Biochemist: The target is the siderophore-iron reductase FhuF: MQTLFDSFRGGPLPWVADQLKFMSPDVTDAFPLSLLTTEQGCASLLERYLSFHAEDAAHTDKRRARISMWSQWYFAYLLPTWVIVSLTHNWQLPIRPERLFLSLQQEGLPSQIYLRGEGTAFTPSVEAPLLRFEEMIEQHLRPVCQAMADLSGLKPSIYWGNAAVRVGWGIQQAELVKADVSEGKALLDARELSAGRKNPLFQPLRPENPHDPESPLFRRQCCLRHELPDIAMCPSCPLLLAEKRRRIPTA

The starting minibinder is: MKKEEFFRLFFKFEKKHKKRIDKESLLKFLRKQVKKTGLISLFYLIFNLYFGDTSIPEKERDKLSK

Co-folded model of the target and the binder:
């Protein structure tokens, strides 16, 4: 089989080729991502990172922020590439946690995600535009966001927000290379999923001025990185928007 | 080893810049690391993590693909 990832090396998104790798017998230091579907498994997988940042982990608010920060690295590794490959090639990479493996850096952040299996072709459906993302949402994000919430004491919406921004980035990158992203836009604009469930990925960013769609975008859900002493705030942080509104004059 | 060193230098860069990372400074750092390591995927990972609500201009993208 031709590797799907090699097709990206000569194109406008060459970085996609190396973001995810296929599992092989040579990989001996990876953990199953099924660990991220339970509180205890999450605790096990994040132990190295929280131990490396023990000073932060000793404080409830900073520990929660560290877990949220870990999730941001995790979703940035996985979701943009998964979304890009789906929209540009109509190919669904493995996304169920039992088909995924993760190696860690010495300080405990994600190092590499490995895929077991090659995935499957996807046929778009005009009548069901959200079907493309259903497995990603229901078989990966929902159990993972809940387990991370259980571990940290944060609401699942924090993790869904962290994921939604990465999904949005993937849609944007696919659009820049002229893929049909209409189903991606439909996902972020839908208040409900096909089964009538609330869509937790709904509109992760909103314009500062709702009557001016070209005004700066701000996250709907805070990622909590501002709680960490040595980590930069994101430029779209909702706390920055609240600060601008208190000043009233443009500054 | 190259990936680990990339991350180590990035966390030093981040700590030095405190609460606000200037977009141009981050791009300069990331371009330097890509030149040294060839790890363009880490460029986009970190850029996405900090500026994922913005686009990388086409000219910058073209430079990295070379």
């Amino acid at each position: 089989m031709q590797t799907l990832f090699d097709s990206f090396r000569g194109g406008p998104l060459p970085w996609v080729a190396d973001q995810l790798k296929f599992m092989s017998p040579d990989v001996t230091d990876a953990f199953p991502l099924s660990l991220l579907t339970t509180e205890q498994g999450c605790a096990s997988l994040l132990e190295r990172y929280l131990s490396f940042h023990a000073e932060d982990a000793a404080h409830t608010d900073k520990r929660r922020a560290r877990i949220s920060m870990w999730s941001q690295w995790y979703f940035a590794y996985l979701l943009p590439t998964w979304v890009i490959v789906s929209l540009t090639h109509n190919w669904q990479l493995p996304i169920r946690p039992e088909r995924l493996f993760l190696s860690l850096q010495q300080e405990g952040l994600p190092s590499q995600i490995y895929l077991r299996g090659e995935g499957t072709a996807f046929t778009p459906s005009v009548e069901a535009p959200l079907l493309r993302f259903e497995e990603m949402i229901e078989q990966h994000l929902r159990p993972v966001c809940q387990a991370m919430a259980d571990l940290s004491g944060l609401k699942p919406s924090i993790y869904w927000g962290n994921a939604a921004v990465r999904v949005g980035w993937g849609i944007q990158q696919a659009e820049l290379v002229k893929a049909d992203v209409s189903e991606g836009k439909a996902l972020l604009d839908a208040r409900e999923l096909s089964a009538g469930r609330k869509n937790p990925l709904f509109q992760p960013l909103r314009p500062e001025n709702p009557h001016d769609p070209e005004s700066p975008l701000f996250r709907r859900q805070c990622c909590l990185r501002h709680e960490l002493p040595d980590i930069a705030m994101c430029p779209s942080c909702p706390l920055l928007l609240a600060e601008k509104r208190r000043r009233i004059p443009t500054a | 080893m190259k990936k680990e060193e990339f991350f180590r230098l990035f966390f030093k860069f981040e700590k030095k810049h405190k609460k606000r990372i200037d977009k141009e400074s981050l791009l300069k750092f990331l371009r330097k690391q890509v030149k040294k390591t060839g790890l363009i995927s880490l460029f986009y990972l970190i850029f996405n993590l900090y500026f994922g609500d913005t686009s990388i201009p086409e000219k910058e993208r073209d430079k990295l693909s070379k």

Structural biologist: All structures and effects of edits here are predicted by computer, not measured.

Biochemist: Are the binder edits Y to N at position 44, I to L at 56 and R to M at 61 a help, a hindrance or neither?

Structural biologist: Neither, by prediction. The smaller N44 still rests against target W15, which M61 now joins. Position 56 makes no lasting contact either way.

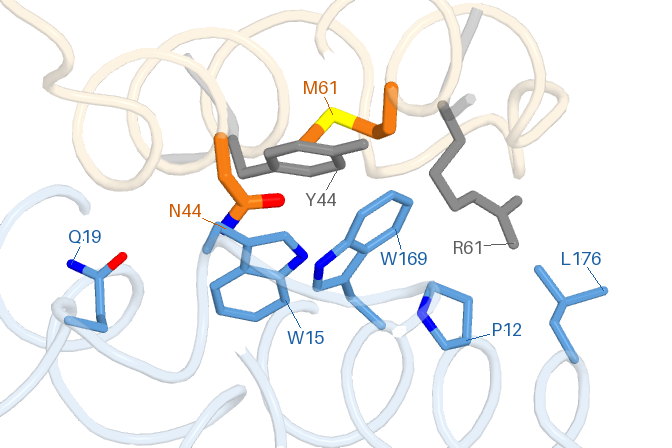
Y to N at 44 and R to M at 61, old side chains gray and new orange, with target W15 and L176 in blue. Dashes in these pictures mark polar contacts in a single prediction; some don't hold up in repeat predictions, and the text doesn't count them.

Biochemist: Could R to M at position 20, Y to L at 50 and G to L at 52 cost some grip?

Structural biologist: No, the modelled grip stays about the same. L52 reaches target V165 and R219, but L50 only grazes target A232, where tyrosine sits snugly. Gain and loss may cancel.

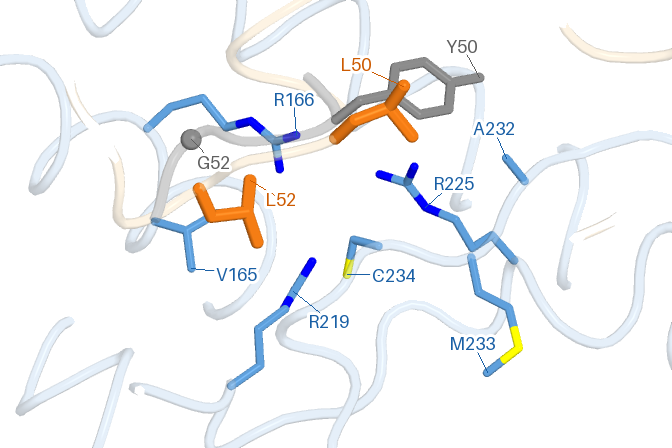
Y to L at 50 and G to L at 52, with target V165, R219 and A232.

Biochemist: What would you expect from I to A at position 21, Y to A at 44 and S to A at 65?

Structural biologist: Little change in predicted binding. A21 eases off target A232, while A44 still meets target W15, suggesting that position 44 needs no ring.

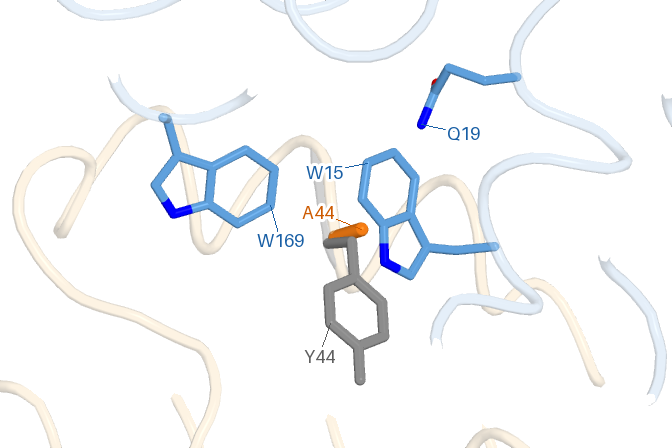
Y to A at 44, with target W15, Q19 and W169.

Biochemist: Does the mutant with K to R at position 18 and D to N at 53 hold on as well?

Structural biologist: About as well, in the model. Position 53 trades a hydrogen bond to target S236 for one to target L217's backbone, and position 18 loses its backbone bond to target A232.

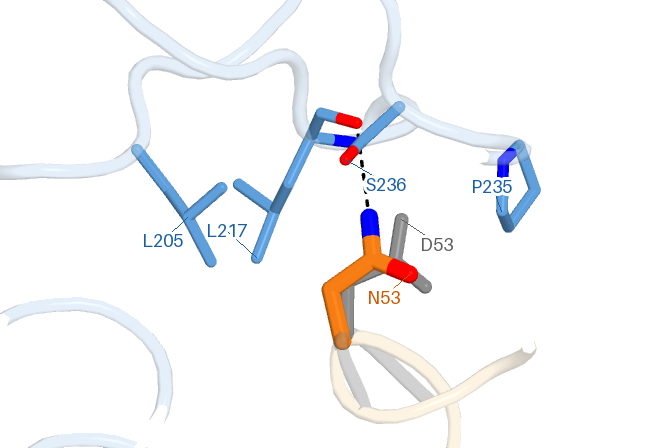
D to N at 53, with target L205, L217 and S236.

Biochemist: What is your verdict on F to K at position 11, E to F at 14 and T to W at 54?

Structural biologist: A large predicted hindrance. F11 lies against target W73, E107 and L109; lysine forms a salt bridge with E107 but abandons both hydrophobic partners. That plausibly explains the drop, though the two new aromatic residues could contribute.

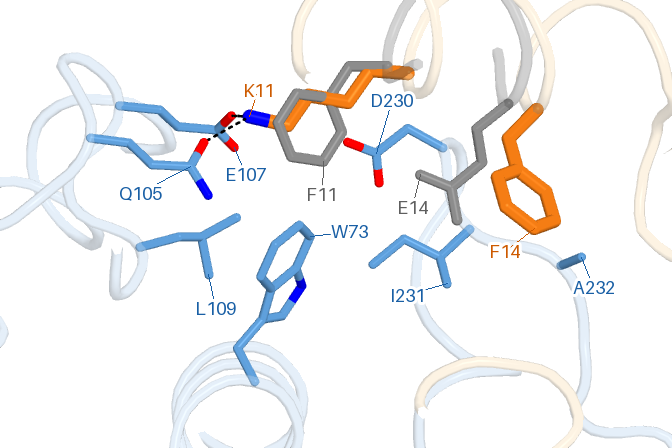
F to K at 11 and E to F at 14, with target W73, E107, L109 and A232.

Biochemist: Could K to L at position 19 and I to Y at 56 loosen the grip?

Structural biologist: No, the computed grip hardly changes. Leucine cannot make lysine's hydrogen bonds to the target backbone at H226, L228 and I231, but its own backbone still bonds to target M233. Y56 gains contact with target L176, perhaps compensating.

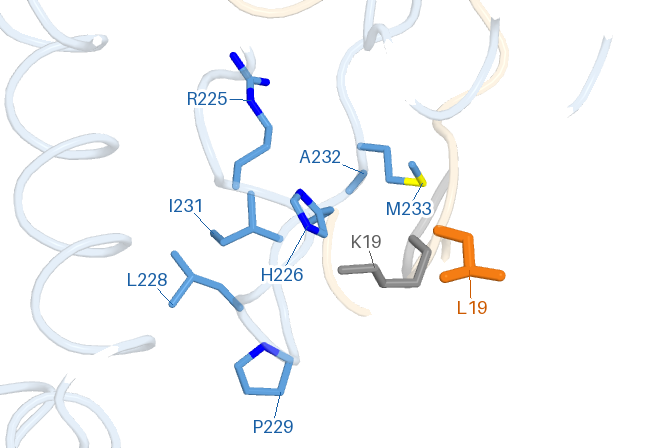
K to L at 19, with target H226, L228, I231 and M233.

Biochemist: What should E to N at position 4, E to Q at 14 and F to L at 51 do to binding?

Structural biologist: Probably nothing, the prediction says, so the starting design remains the current lead. Q14 adds hydrogen bonds to the target backbone at D230 and A232, while L51 loses phenylalanine's close fit against target P235.

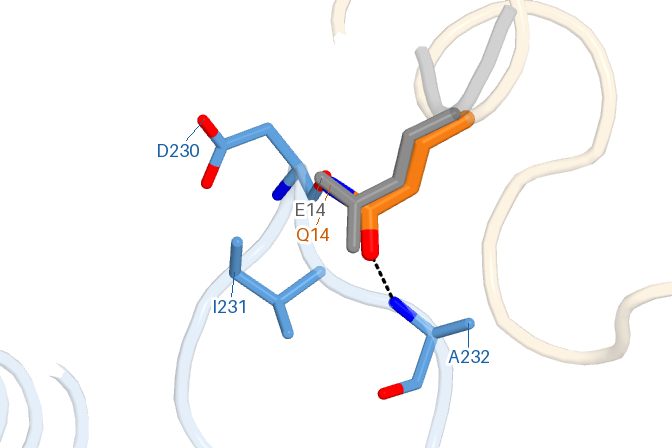
E to Q at 14, with target D230, I231 and A232.

Biochemist: With F to Y at position 7, G to Y at 52 and S to P at 55, does the binder hold on as well?

Structural biologist: Yes, and even better by prediction, making this the current lead. Y7 keeps the ring contacts with target W73 and Q105 and adds a hydrogen bond to target P110's backbone. Where glycine offers no side chain, Y52 spreads across target V165, R166, W169, R219, C234, P235 and S236. P55 stays peripheral. Filling that space at 52 looks important, but no mutant isolates it.

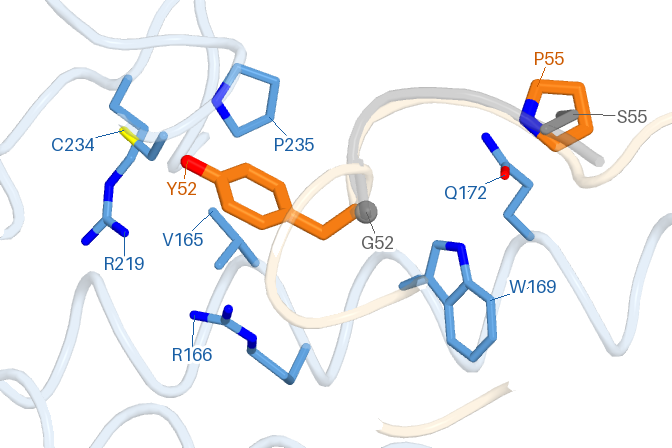
G to Y at 52 and S to P at 55, with target V165, W169, Q172 and R219.

Biochemist: Do Y to I at position 7 and Y to I at 44 help or hinder?

Structural biologist: Neither, really, in the model. I7 still meets target W73 and Q105, and I44 target W15 and W169. The bond to target P110 goes, so nonpolar contact may suffice here.

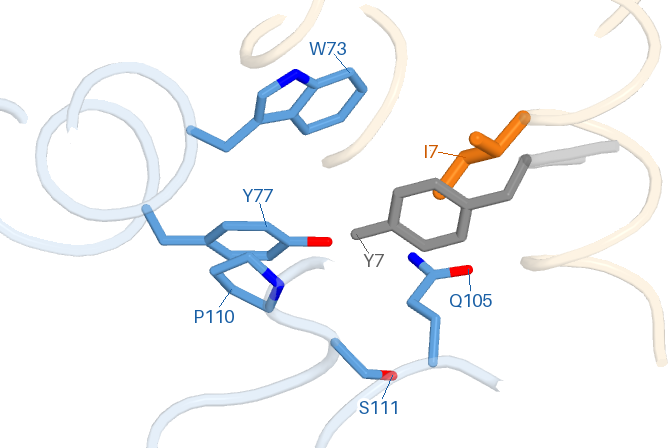
Y to I at 7, with target W73, Q105 and P110.

Biochemist: Could Y to W at position 7 and L to S at 45 cost some grip?

Structural biologist: Yes, the predicted grip loosens sharply. L45 nestles against target W73, A76 and Y77; small, polar serine leaves them and bonds to target Q19. W7 loses the bond to target P110, but so does the tolerated I7. I therefore suspect the serine, without excluding tryptophan's bulk.

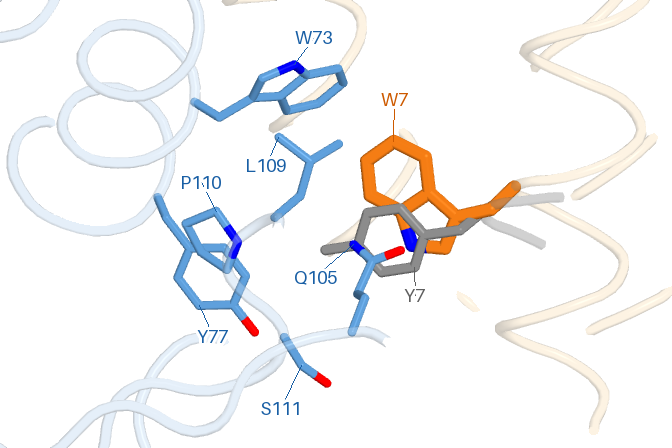
Y to W at 7, with target W73, Q105 and P110.

Biochemist: What do you expect of E to D at position 14, Y to K at 44 and L to F at 45?

Structural biologist: Much weaker predicted binding, which the contacts don't readily explain, since all three positions keep their partners. F45 may be too bulky beside target W73, A76 and Y77, or K44's charge may sit poorly by target W15 and W169.

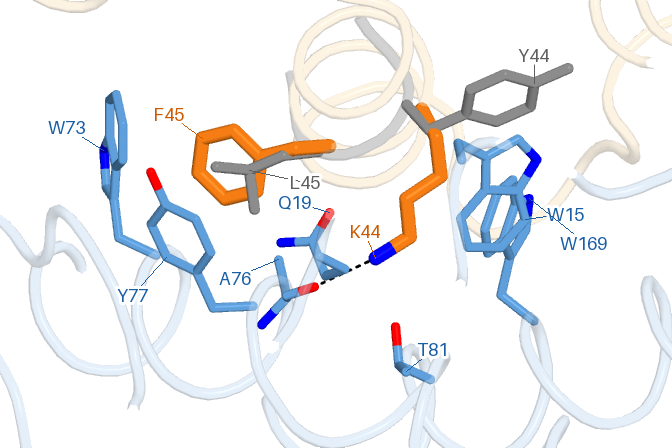
L to F at 45 and Y to K at 44, with target W15, W73, Y77 and W169.

Biochemist: Does the mutant with K to R at position 19 and L to R at 49 hold on as well?

Structural biologist: No, it is predicted to hold far less well. L49 fits against target M69, Q72 and W73; arginine loses the Q72 contact and brings positive charge close to target R225. Repulsion is a likely cause, as R19 keeps most of lysine's bonds.

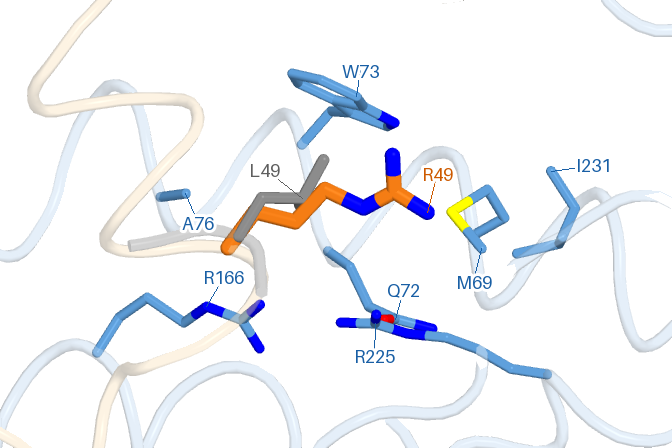
L to R at 49, with target M69, W73 and R225.

Biochemist: How do you judge L to E at position 49, Y to M at 50 and Y to L at 52?

Structural biologist: A major hindrance, as modelled. E49 forms salt bridges with target R166 and R225 but loses target M69 and Q72. M50 slips off target A232, and L52 covers only target V165 and R166. Charge pairing apparently cannot repay so much lost packing.

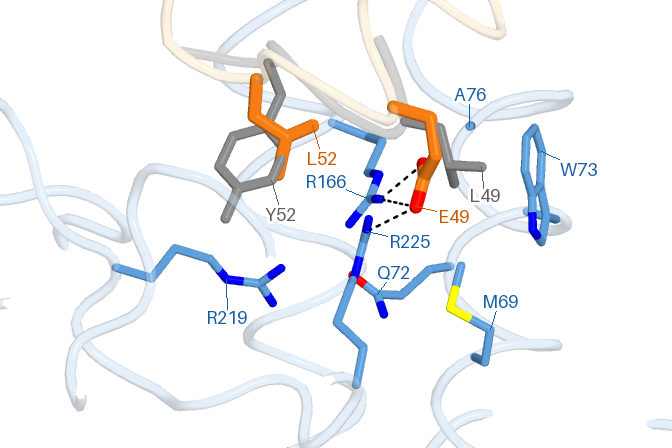
Y to L at 52 and L to E at 49, with target M69, R166, R219 and R225.

Biochemist: Could T to E at position 54 and I to V at 56 weaken the grip?

Structural biologist: No, the computed grip tightens, and this becomes the current lead. T54 merely brushes target W169, whereas E54 hydrogen bonds to it through its backbone. V56 stays marginal, and binder K3 gains a bond to target Y77 while binder K19 loses several. The contacts only partly explain the gain, and show no role for the new charge.

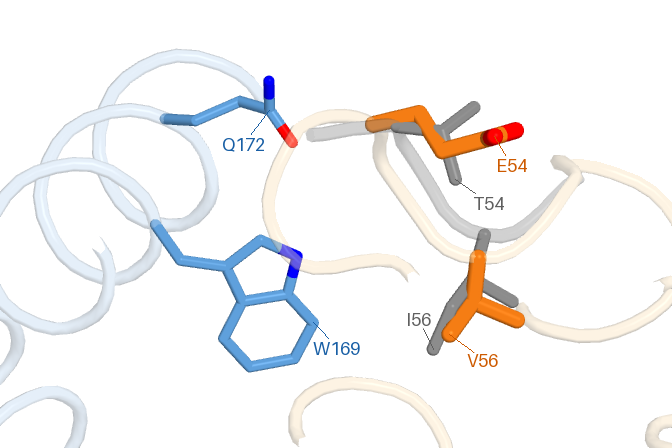
T to E at 54 and I to V at 56, with target W169 and Q172.

Biochemist: What would K to R at position 18 and F to Y at 47 do?

Structural biologist: Probably nothing to predicted binding. R18 exchanges a backbone bond to target A232 for a salt bridge with target D230. Either ring at 47 only skims target W169.

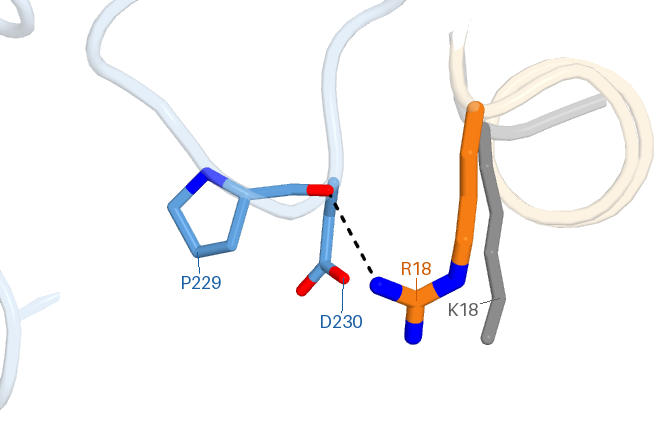
K to R at 18, with target P229 and D230.

Biochemist: Does the binder hold on as well with K to R at position 18 and L to I at 45?

Structural biologist: Yes, about as well by prediction. I45 retains target W73, A76 and Y77 and adds Q19, consistent with a site suited to an aliphatic side chain of this size. R18 makes only glancing contact.

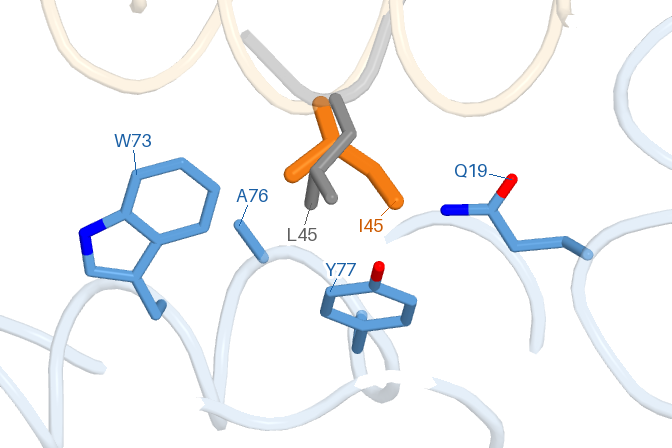
L to I at 45, with target Q19, W73, A76 and Y77.

Biochemist: Are E to A at position 4, Y to K at 44 and F to I at 47 a help or a hindrance?

Structural biologist: A severe predicted hindrance. A4 gives up glutamate's contacts with target Q105 and Q106, K44 stays against target W15 and W169, and I47 remains peripheral. Both mutants carrying K44 fare badly, which casts suspicion on its charge, but neither tests it alone.

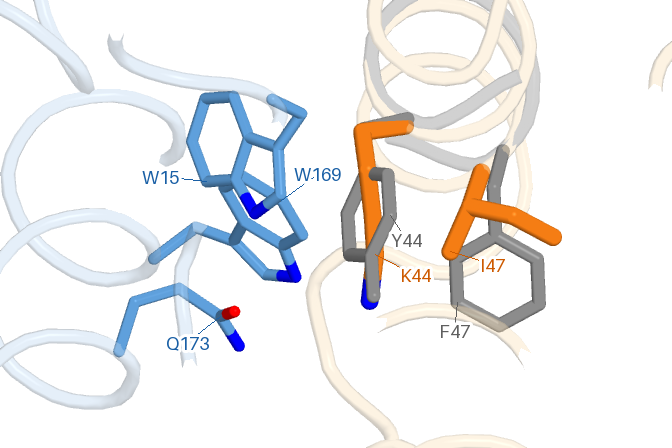
Y to K at 44 and F to I at 47, with target W15, W169 and Q173.

Biochemist: Which design comes out best overall?

Structural biologist: The current lead, carrying F to Y at position 7, G to Y at 52, T to E at 54, S to P at 55 and I to V at 56. It has a confidently modelled interface and is predicted to bind better than the start: MKKEEFYRLFFKFEKKHKKRIDKESLLKFLRKQVKKTGLISLFYLIFNLYFYDEPVPEKERDKLSK

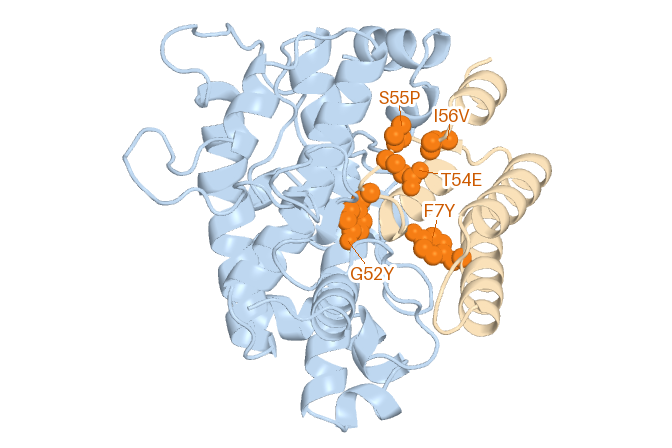
The whole final complex, target pale blue and binder pale orange, with side chains that differ from the start as orange spheres.

Biochemist: So what does this target want from a binder?

Structural biologist: The predictions favor hydrophobic cover around target W73, supplied by the binder's first and third helices: tyrosine or isoleucine at 7, phenylalanine at 11, leucine or isoleucine at 45 and leucine at 49. In the loop after the third helix, they favor tyrosine at 52, reaching target V165, R219 and C234, and a backbone hydrogen bond from 54 to target W169. Binder positions 18 and 19 seem more forgiving, and 44 accepts uncharged residues of various sizes.

They disfavor mutants with lysine at 11 or 44, either charge at 49, or serine or phenylalanine at 45. Because the edits come in groups, each preference is an inference, but the pattern argues against trading well-fitted hydrophobic contacts for salt bridges or hydrogen bonds.